Tuning a minibinder against a Cellulomonas methyltransferase domain protein

A tryptophan, large and aromatic, sits beside an aspartate-rich loop on our target, a methyltransferase type 12 domain-containing protein from Cellulomonas. The binder is a 79-residue minibinder that meets this site with its first two helices. Structures and binding changes here are a computational model's predictions, not observations.

Target sequence: MADRVPARIRVAVDLVDPAPDARVLEVGCGPGVAMALLCDRLVDGHVTGLDRSATAIERAEKRLRRRLDDGTADLQHRDLTAFHGDGRPYDVVFAVDVNLFWTGPADAATARLRDLVAEDGRVHLLFRTPDGVDDDRPARLTAAALERAGFDTRTTVLDGVRCVTGTPRPPDAP

Starting binder: PSPEDRYNARVLRQLIRELEKLQRRRRRGEDDEDDDDDEIILIQYIYGFLGAVSNSRDRRVRRLMRRLMRLLYDFLASQ

Predicted structure:
Amino acid sequence: MADRVPARIRVAVDLVDPAPDARVLEVGCGPGVAMALLCDRLVDGHVTGLDRSATAIERAEKRLRRRLDDGTADLQHRDLTAFHGDGRPYDVVFAVDVNLFWTGPADAATARLRDLVAEDGRVHLLFRTPDGVDDDRPARLTAAALERAGFDTRTTVLDGVRCVTGTPRPPDAP
Amino acid sequence: PSPEDRYNARVLRQLIRELEKLQRRRRRGEDDEDDDDDEIILIQYIYGFLGAVSNSRDRRVRRLMRRLMRLLYDFLASQ
Repeated sequence: MADRVPARIRVAVDLVDPAPDARVLEVGCGPGVAMALLCDRLVDGHVTGLDRSATAIERAEKRLRRRLDDGTADLQHRDLTAFHGDGRPYDVVFAVDVNLFWTGPADAATARLRDLVAEDGRVHLLFRTPDGVDDDRPARLTAAALERAGFDTRTTVLDGVRCVTGTPRPPDAP
Repeated sequence: PSPEDRYNARVLRQLIRELEKLQRRRRRGEDDEDDDDDEIILIQYIYGFLGAVSNSRDRRVRRLMRRLMRLLYDFLASQ
């Protein structure tokens, strides 16, 4: 059962490692596989998933039916740049293989992340590079965009997955 | 050519090589559902990379981009 989850999703869920009462946001949630795993780790916490694809949201709704019914999960058919939340910040925001952060200007998207994440929260943006391809551009450009939006960043590699982690800088920090 | 142009050309050659490998496996009937994740990752990456370097004016980069786009088109049309 657990062996059927893609490795990059397992890495993401382990890296997110939420407190039981955390508020978590997944950008580009797809069919809800990571969300389902996170729901199993939460006690009084909450996970919201965003995706632009109506088909992805429909699949996630089926996967997460019970968690949507009990309020642990929420799904939004929406672009990140149009998502403003409900006024309560997220402890963790993450995304797996969401190309918008490196394929063009990402400043609007990373500004939204800065507004959505709690001042003591964090962002994890994960990218799987295809086998046989030696390219750090997705992680490098993503880190640069986060830095411009007011995050300190760190990049690590776990099981072939490039993980860019951002933590908000204080507004007046040097 | 700039260091950025040489870097992009190297990655484009790698992407072309990997897509050719995938197409050869498909023609031999070796493709299966367990390989779908790797295929999706490669195709998504190709789209992203082509977008990221779309403004390059370097002749070699543009030529490799065209070759990759043709291979991608052929690969997708065979599905």

That tryptophan is the target's Trp102, and the loop runs from Arg128 to Asp135, leading into a helix that carries Asp136, Arg137, Pro138 and Leu141. Each variant is made from the best design so far and compared with it.

We begin with Tyr45His, in the binder's second helix. The tyrosine rests against the target's Thr129, Pro130, Asp135 and Pro138 and hydrogen-bonds to Asp135. The variant is likely a far poorer binder than the starting design and is dropped. The model cannot place it reliably, so any explanation is a guess: the smaller ring may give too little support in this setting.

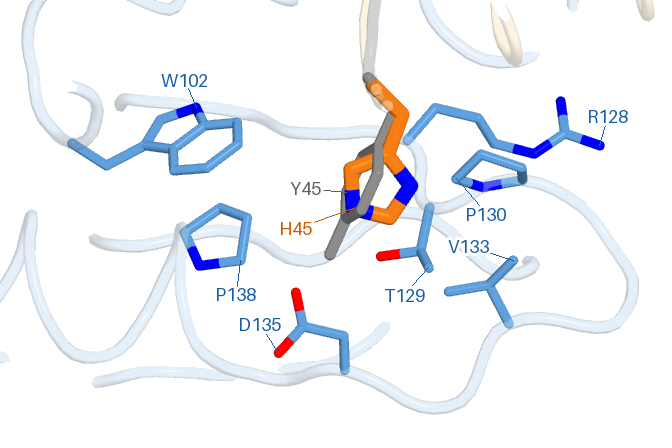
Tyr45His overlaid on the earlier pose near the target's Pro130, Asp135 and Pro138, with the old side chain gray, the new one orange and target residues blue. Throughout, dashed lines are the polar contacts of just the one model drawn; some don't hold up in repeat predictions, and the text doesn't count them.

Arg10Met, in the first helix, replaces an arginine that forms a salt bridge with the target's Asp134 and a hydrogen bond to its backbone. The mutation is predicted to be affinity-neutral, and Arg10 stays. Methionine only grazes Asp134, which suggests that the lost bonds are worth little, as is common when water competes for charged groups.

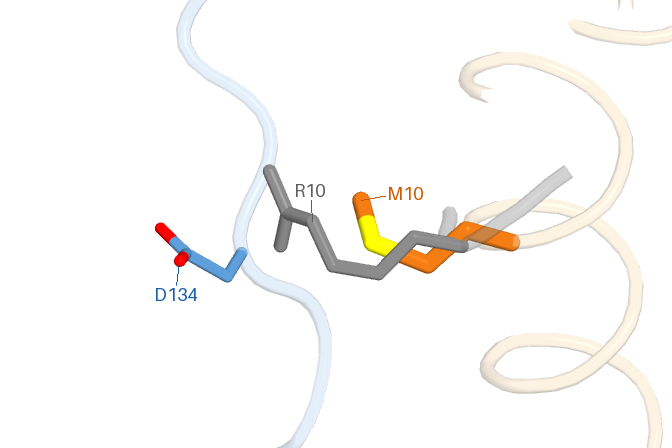
Arg10Met beside the target's Asp134.

Tyr45Phe removes the hydroxyl from the ring lying against the target's Thr129, Pro130, Asp135 and Pro138. Predicted binding stays put, and the mutation is not kept. Phenylalanine retains those contacts and adds Val133, but cannot hydrogen-bond to Asp135, and the binder's Tyr7 loses a hydrogen bond to Asp136. Here, packing seems able to do the job without the hydroxyl.

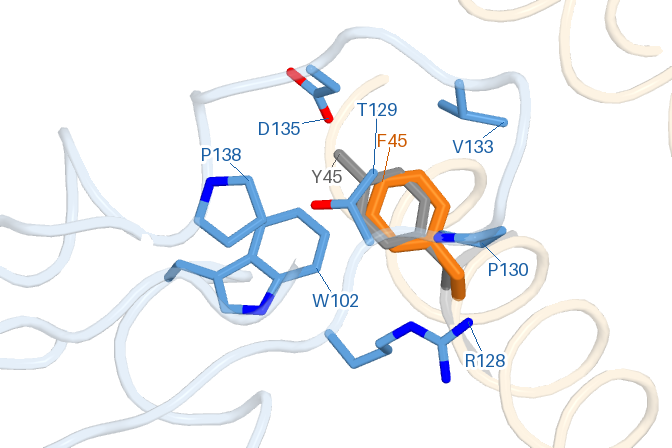
Tyr45Phe among the target's Thr129, Pro130, Val133, Asp135 and Pro138.

Ala52Leu enlarges a second-helix residue whose methyl group touches the target's Trp102. This is likely a better binder, and it becomes the best design so far. Leucine keeps Trp102 and reaches Arg137 and Leu141, while the binder's Ile41 gains contact with the target's Arg8. The longer side chain probably buries nonpolar surface that alanine cannot reach.

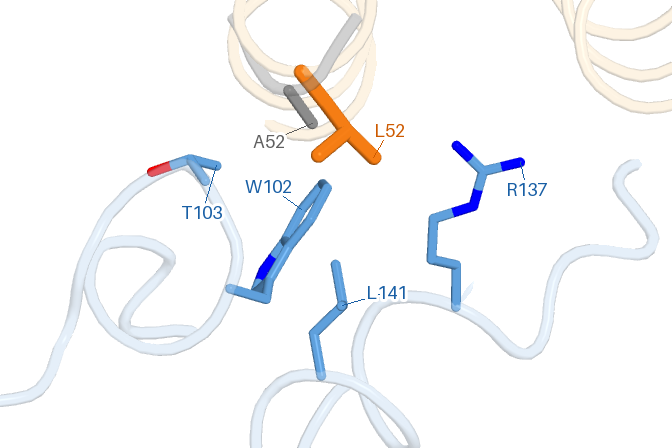
Ala52Leu with the target's Trp102, Arg137 and Leu141.

Glu33Tyr changes a second-helix glutamate that has no lasting contact with the target. The modelled effect on affinity is neutral, so Glu33 remains. The tyrosine merely brushes the target's Arg4, and a large ring presumably offers little without a surface to settle against.

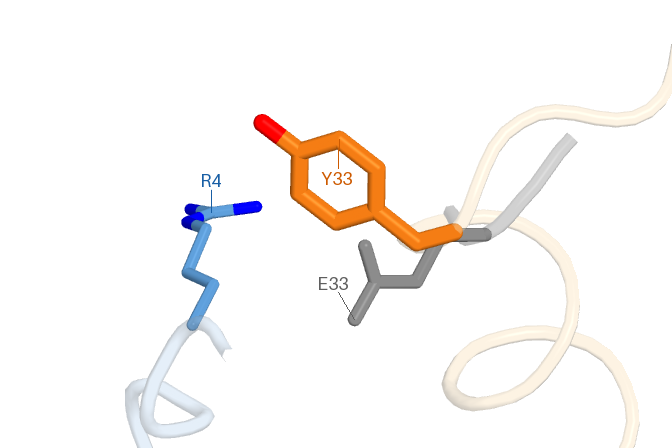
Glu33Tyr near the target's Arg4.

Asn8Glu puts a negative charge in the first helix, where asparagine hydrogen-bonds to the target's Arg137. Predicted binding goes down, and Asn8 is retained. Glutamate does form a salt bridge with Arg137, but the binder's Ile41 loses the target's Arg8, and its Gln44 loses a backbone hydrogen bond to Asn99. The new pairing may shift the binder at the second helix's expense, so always look beyond the mutated residue.

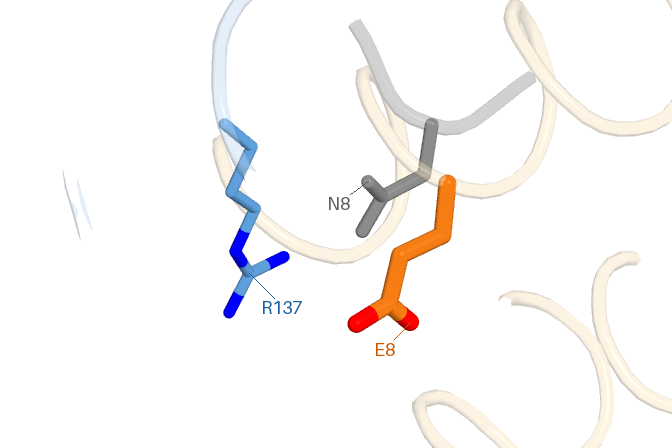
Asn8Glu beside the target's Arg137.

Tyr45His now comes up in the design carrying Leu52, where the tyrosine touches the target's Trp102 and Val133 as well as Thr129, Pro130, Asp135 and Pro138, and still hydrogen-bonds to Asp135. This time it is likely a far better binder, and it is carried forward. Histidine keeps Pro130, Asp135, Pro138 and the hydrogen bond. The binder's Phe49 comes into contact with Asp135, while Tyr7 stops packing against it.

These contacts alone do not explain so large a gain. Leu52 is the only difference from the first attempt, so perhaps it anchors the helix well enough for a compact, polar ring to become an advantage. A mutation's predicted effect can reverse with its surroundings.

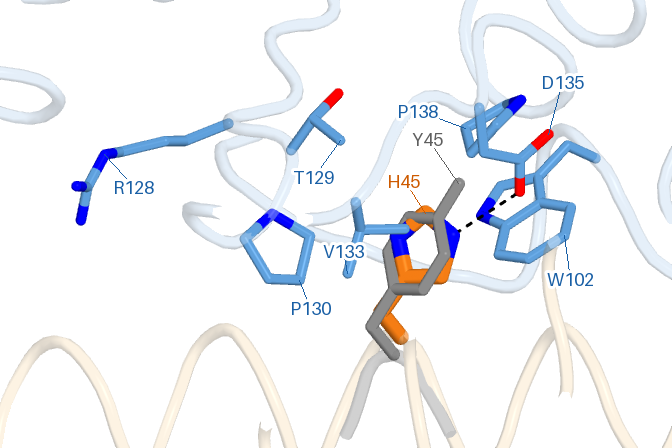
Tyr45His with the target's Trp102, Pro130, Asp135 and Pro138.

Asp38Glu lengthens a second-helix side chain that forms a salt bridge with the target's Arg128 and lies near the like-charged Asp131. The mutation is predicted to reduce affinity sharply and is rejected. There is no trustworthy pose to inspect, but the added carbon might push the negative charge toward Asp131 or crowd the loop.

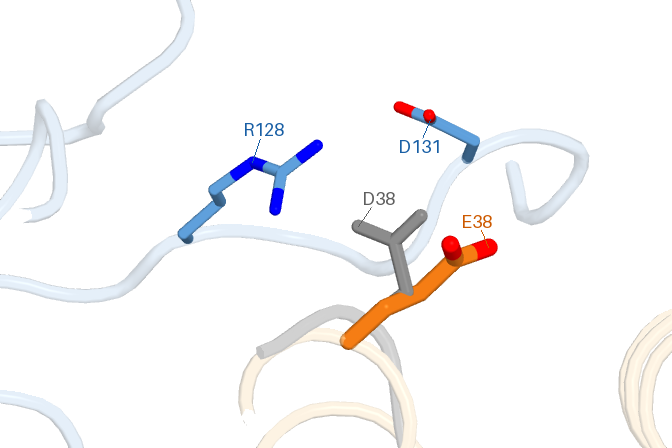
Asp38Glu overlaid on the earlier pose, with the target's Arg128 and Asp131.

Asp37Glu makes the same substitution next door, where aspartate forms salt bridges with the target's Arg8 and Arg128. Binding is expected to hold steady, and Asp37 stays. Glutamate keeps Arg8, gives up Arg128 and leans against Pro6, apparently an even trade.

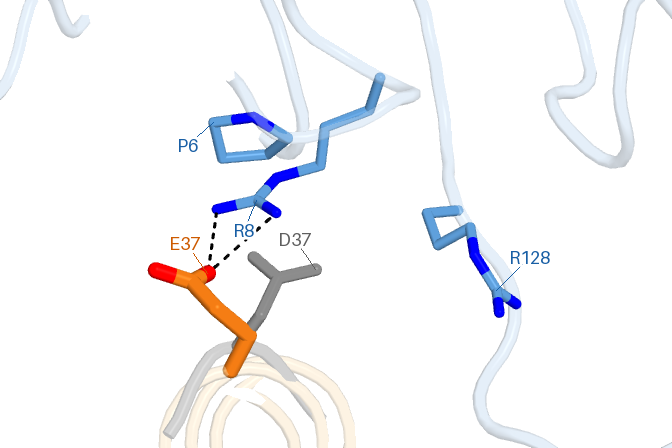
Asp37Glu with the target's Pro6, Arg8 and Arg128.

Tyr7Phe, in the first helix, alters a tyrosine that hydrogen-bonds to the target's Asp135 and the backbone of Asp136 and lies against Arg137. It is likely a much poorer binder than the best design so far and is discarded. The model finds no dependable arrangement for the complex. Since only the hydroxyl is removed, its hydrogen bonds probably matter, and a purely nonpolar ring may sit badly beside the aspartates.

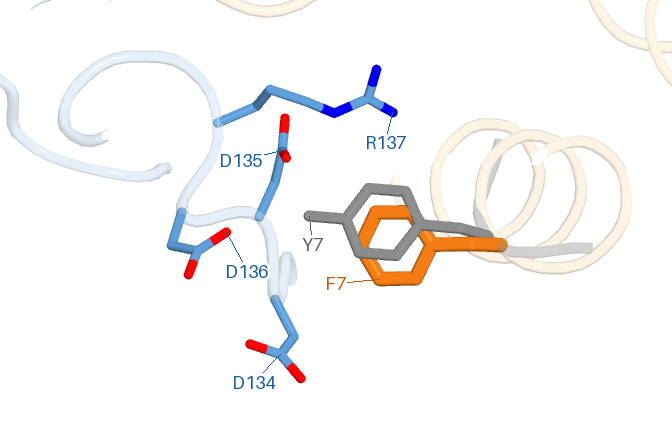
Tyr7Phe overlaid on the earlier pose, with the target's Asp135, Asp136 and Arg137.

Gln44Asn shortens a second-helix residue that bonds to the target's Asn99 only through a backbone hydrogen bond. It is predicted to enhance affinity and joins Leu52 and His45 in the best design so far. Asparagine keeps that bond and adds hydrogen bonds to Asn99 and the backbone of Asp97, so the shorter amide seems better placed for these partners. Elsewhere, the binder's Tyr7 packs against Asp135 again, and its Asp38 loses the salt bridge with Arg128, which therefore looks dispensable.

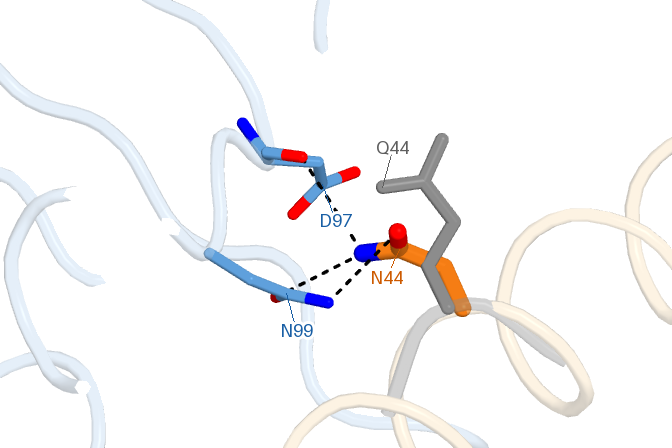
Gln44Asn with the target's Asp97 and Asn99.

Asp37Glu returns in this new setting, where the aspartate pairs only with the target's Arg8. Predicted binding again stays level, and the mutation is left out. Glutamate preserves the salt bridge and touches Pro6, suggesting that either length of acid serves here.

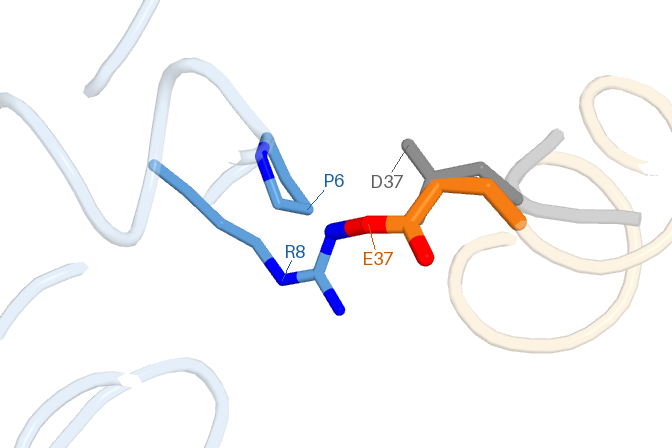
Asp37Glu with the target's Pro6 and Arg8.

Tyr7Leu replaces a tyrosine that now hydrogen-bonds to the target's Asp135 and Asp136, including the latter's backbone, and presses against Asp135 and Arg137. The variant is likely a poorer binder, so Tyr7 stays. Leucine retains only Arg137, which the binder's Phe49 now also touches. The binder's Glu4 loses its salt bridge with Arg137, and Arg10 its hydrogen bond to the Asp134 backbone. As with phenylalanine, the missing hydroxyl is a plausible cause, though the contacts do not say why this drop is milder.

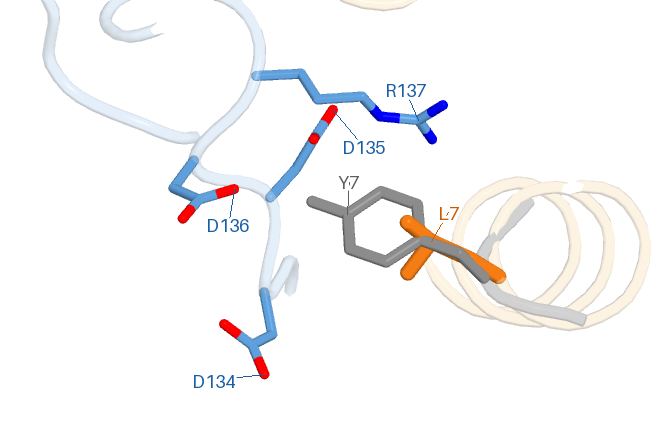
Tyr7Leu with the target's Asp135, Asp136 and Arg137.

Asp35Ser removes a charge from a second-helix position with no stable target contact. The computed affinity is about unchanged, and Asp35 is kept. Serine finds no steady partner either. The binder's Glu4 loses its salt bridge with the target's Arg137, apparently at little cost.

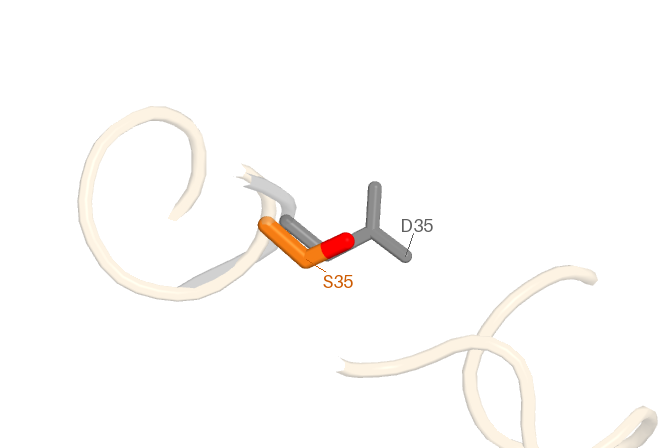
Asp35Ser, with no target residue close enough to be drawn.

Gly48Gln adds a side chain where the second helix lightly skims the target's Asn99, Trp102 and Thr103. Predicted binding falls steeply, and Gly48 stays. No convincing pose emerges, but glycine probably allows a close approach that leaves no room for glutamine.

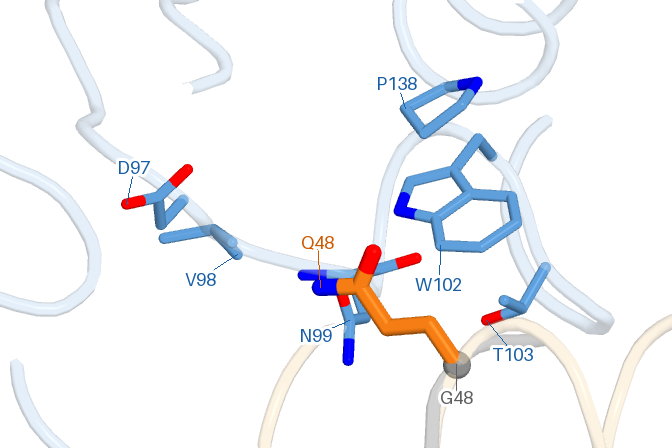
Gly48Gln overlaid on the earlier pose, with the target's Asn99, Trp102 and Thr103.

The best design overall carries Gln44Asn/Tyr45His/Ala52Leu. It is predicted to bind far better than the starting design, and the model is confident in its interface.

Final binder: PSPEDRYNARVLRQLIRELEKLQRRRRRGEDDEDDDDDEIILINHIYGFLGLVSNSRDRRVRRLMRRLMRLLYDFLASQ

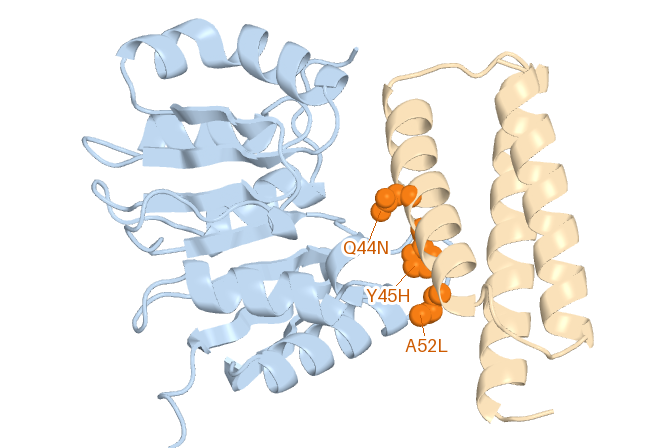
The final complex, with the target pale blue, the binder pale orange and the side chains that differ from the start as orange spheres.

For this target, the predictions favor a second helix that combines nonpolar packing with short, well-placed polar groups. Binder position 52 suits leucine, spanning the target's Trp102, Arg137 and Leu141. With that in place, position 45 suits histidine against Pro130, Asp135 and Pro138, and position 44 suits asparagine, bonding to Asp97 and Asn99. In the first helix, position 7 favors tyrosine, with its hydroxyl available to Asp135 and Asp136, and position 8 favors asparagine over glutamate. The binder's Val11, Leu15, Ile41 and Leu42 also line the target's loop, but their preferences are untested.

The substitutions tried at binder positions 10, 33, 35 and 37 make little predicted difference. The changes to avoid are a nonpolar replacement for Tyr7, a bulky side chain in place of Gly48, a longer acid at 38 near the target's Asp131, and histidine at 45 while 52 is still alanine.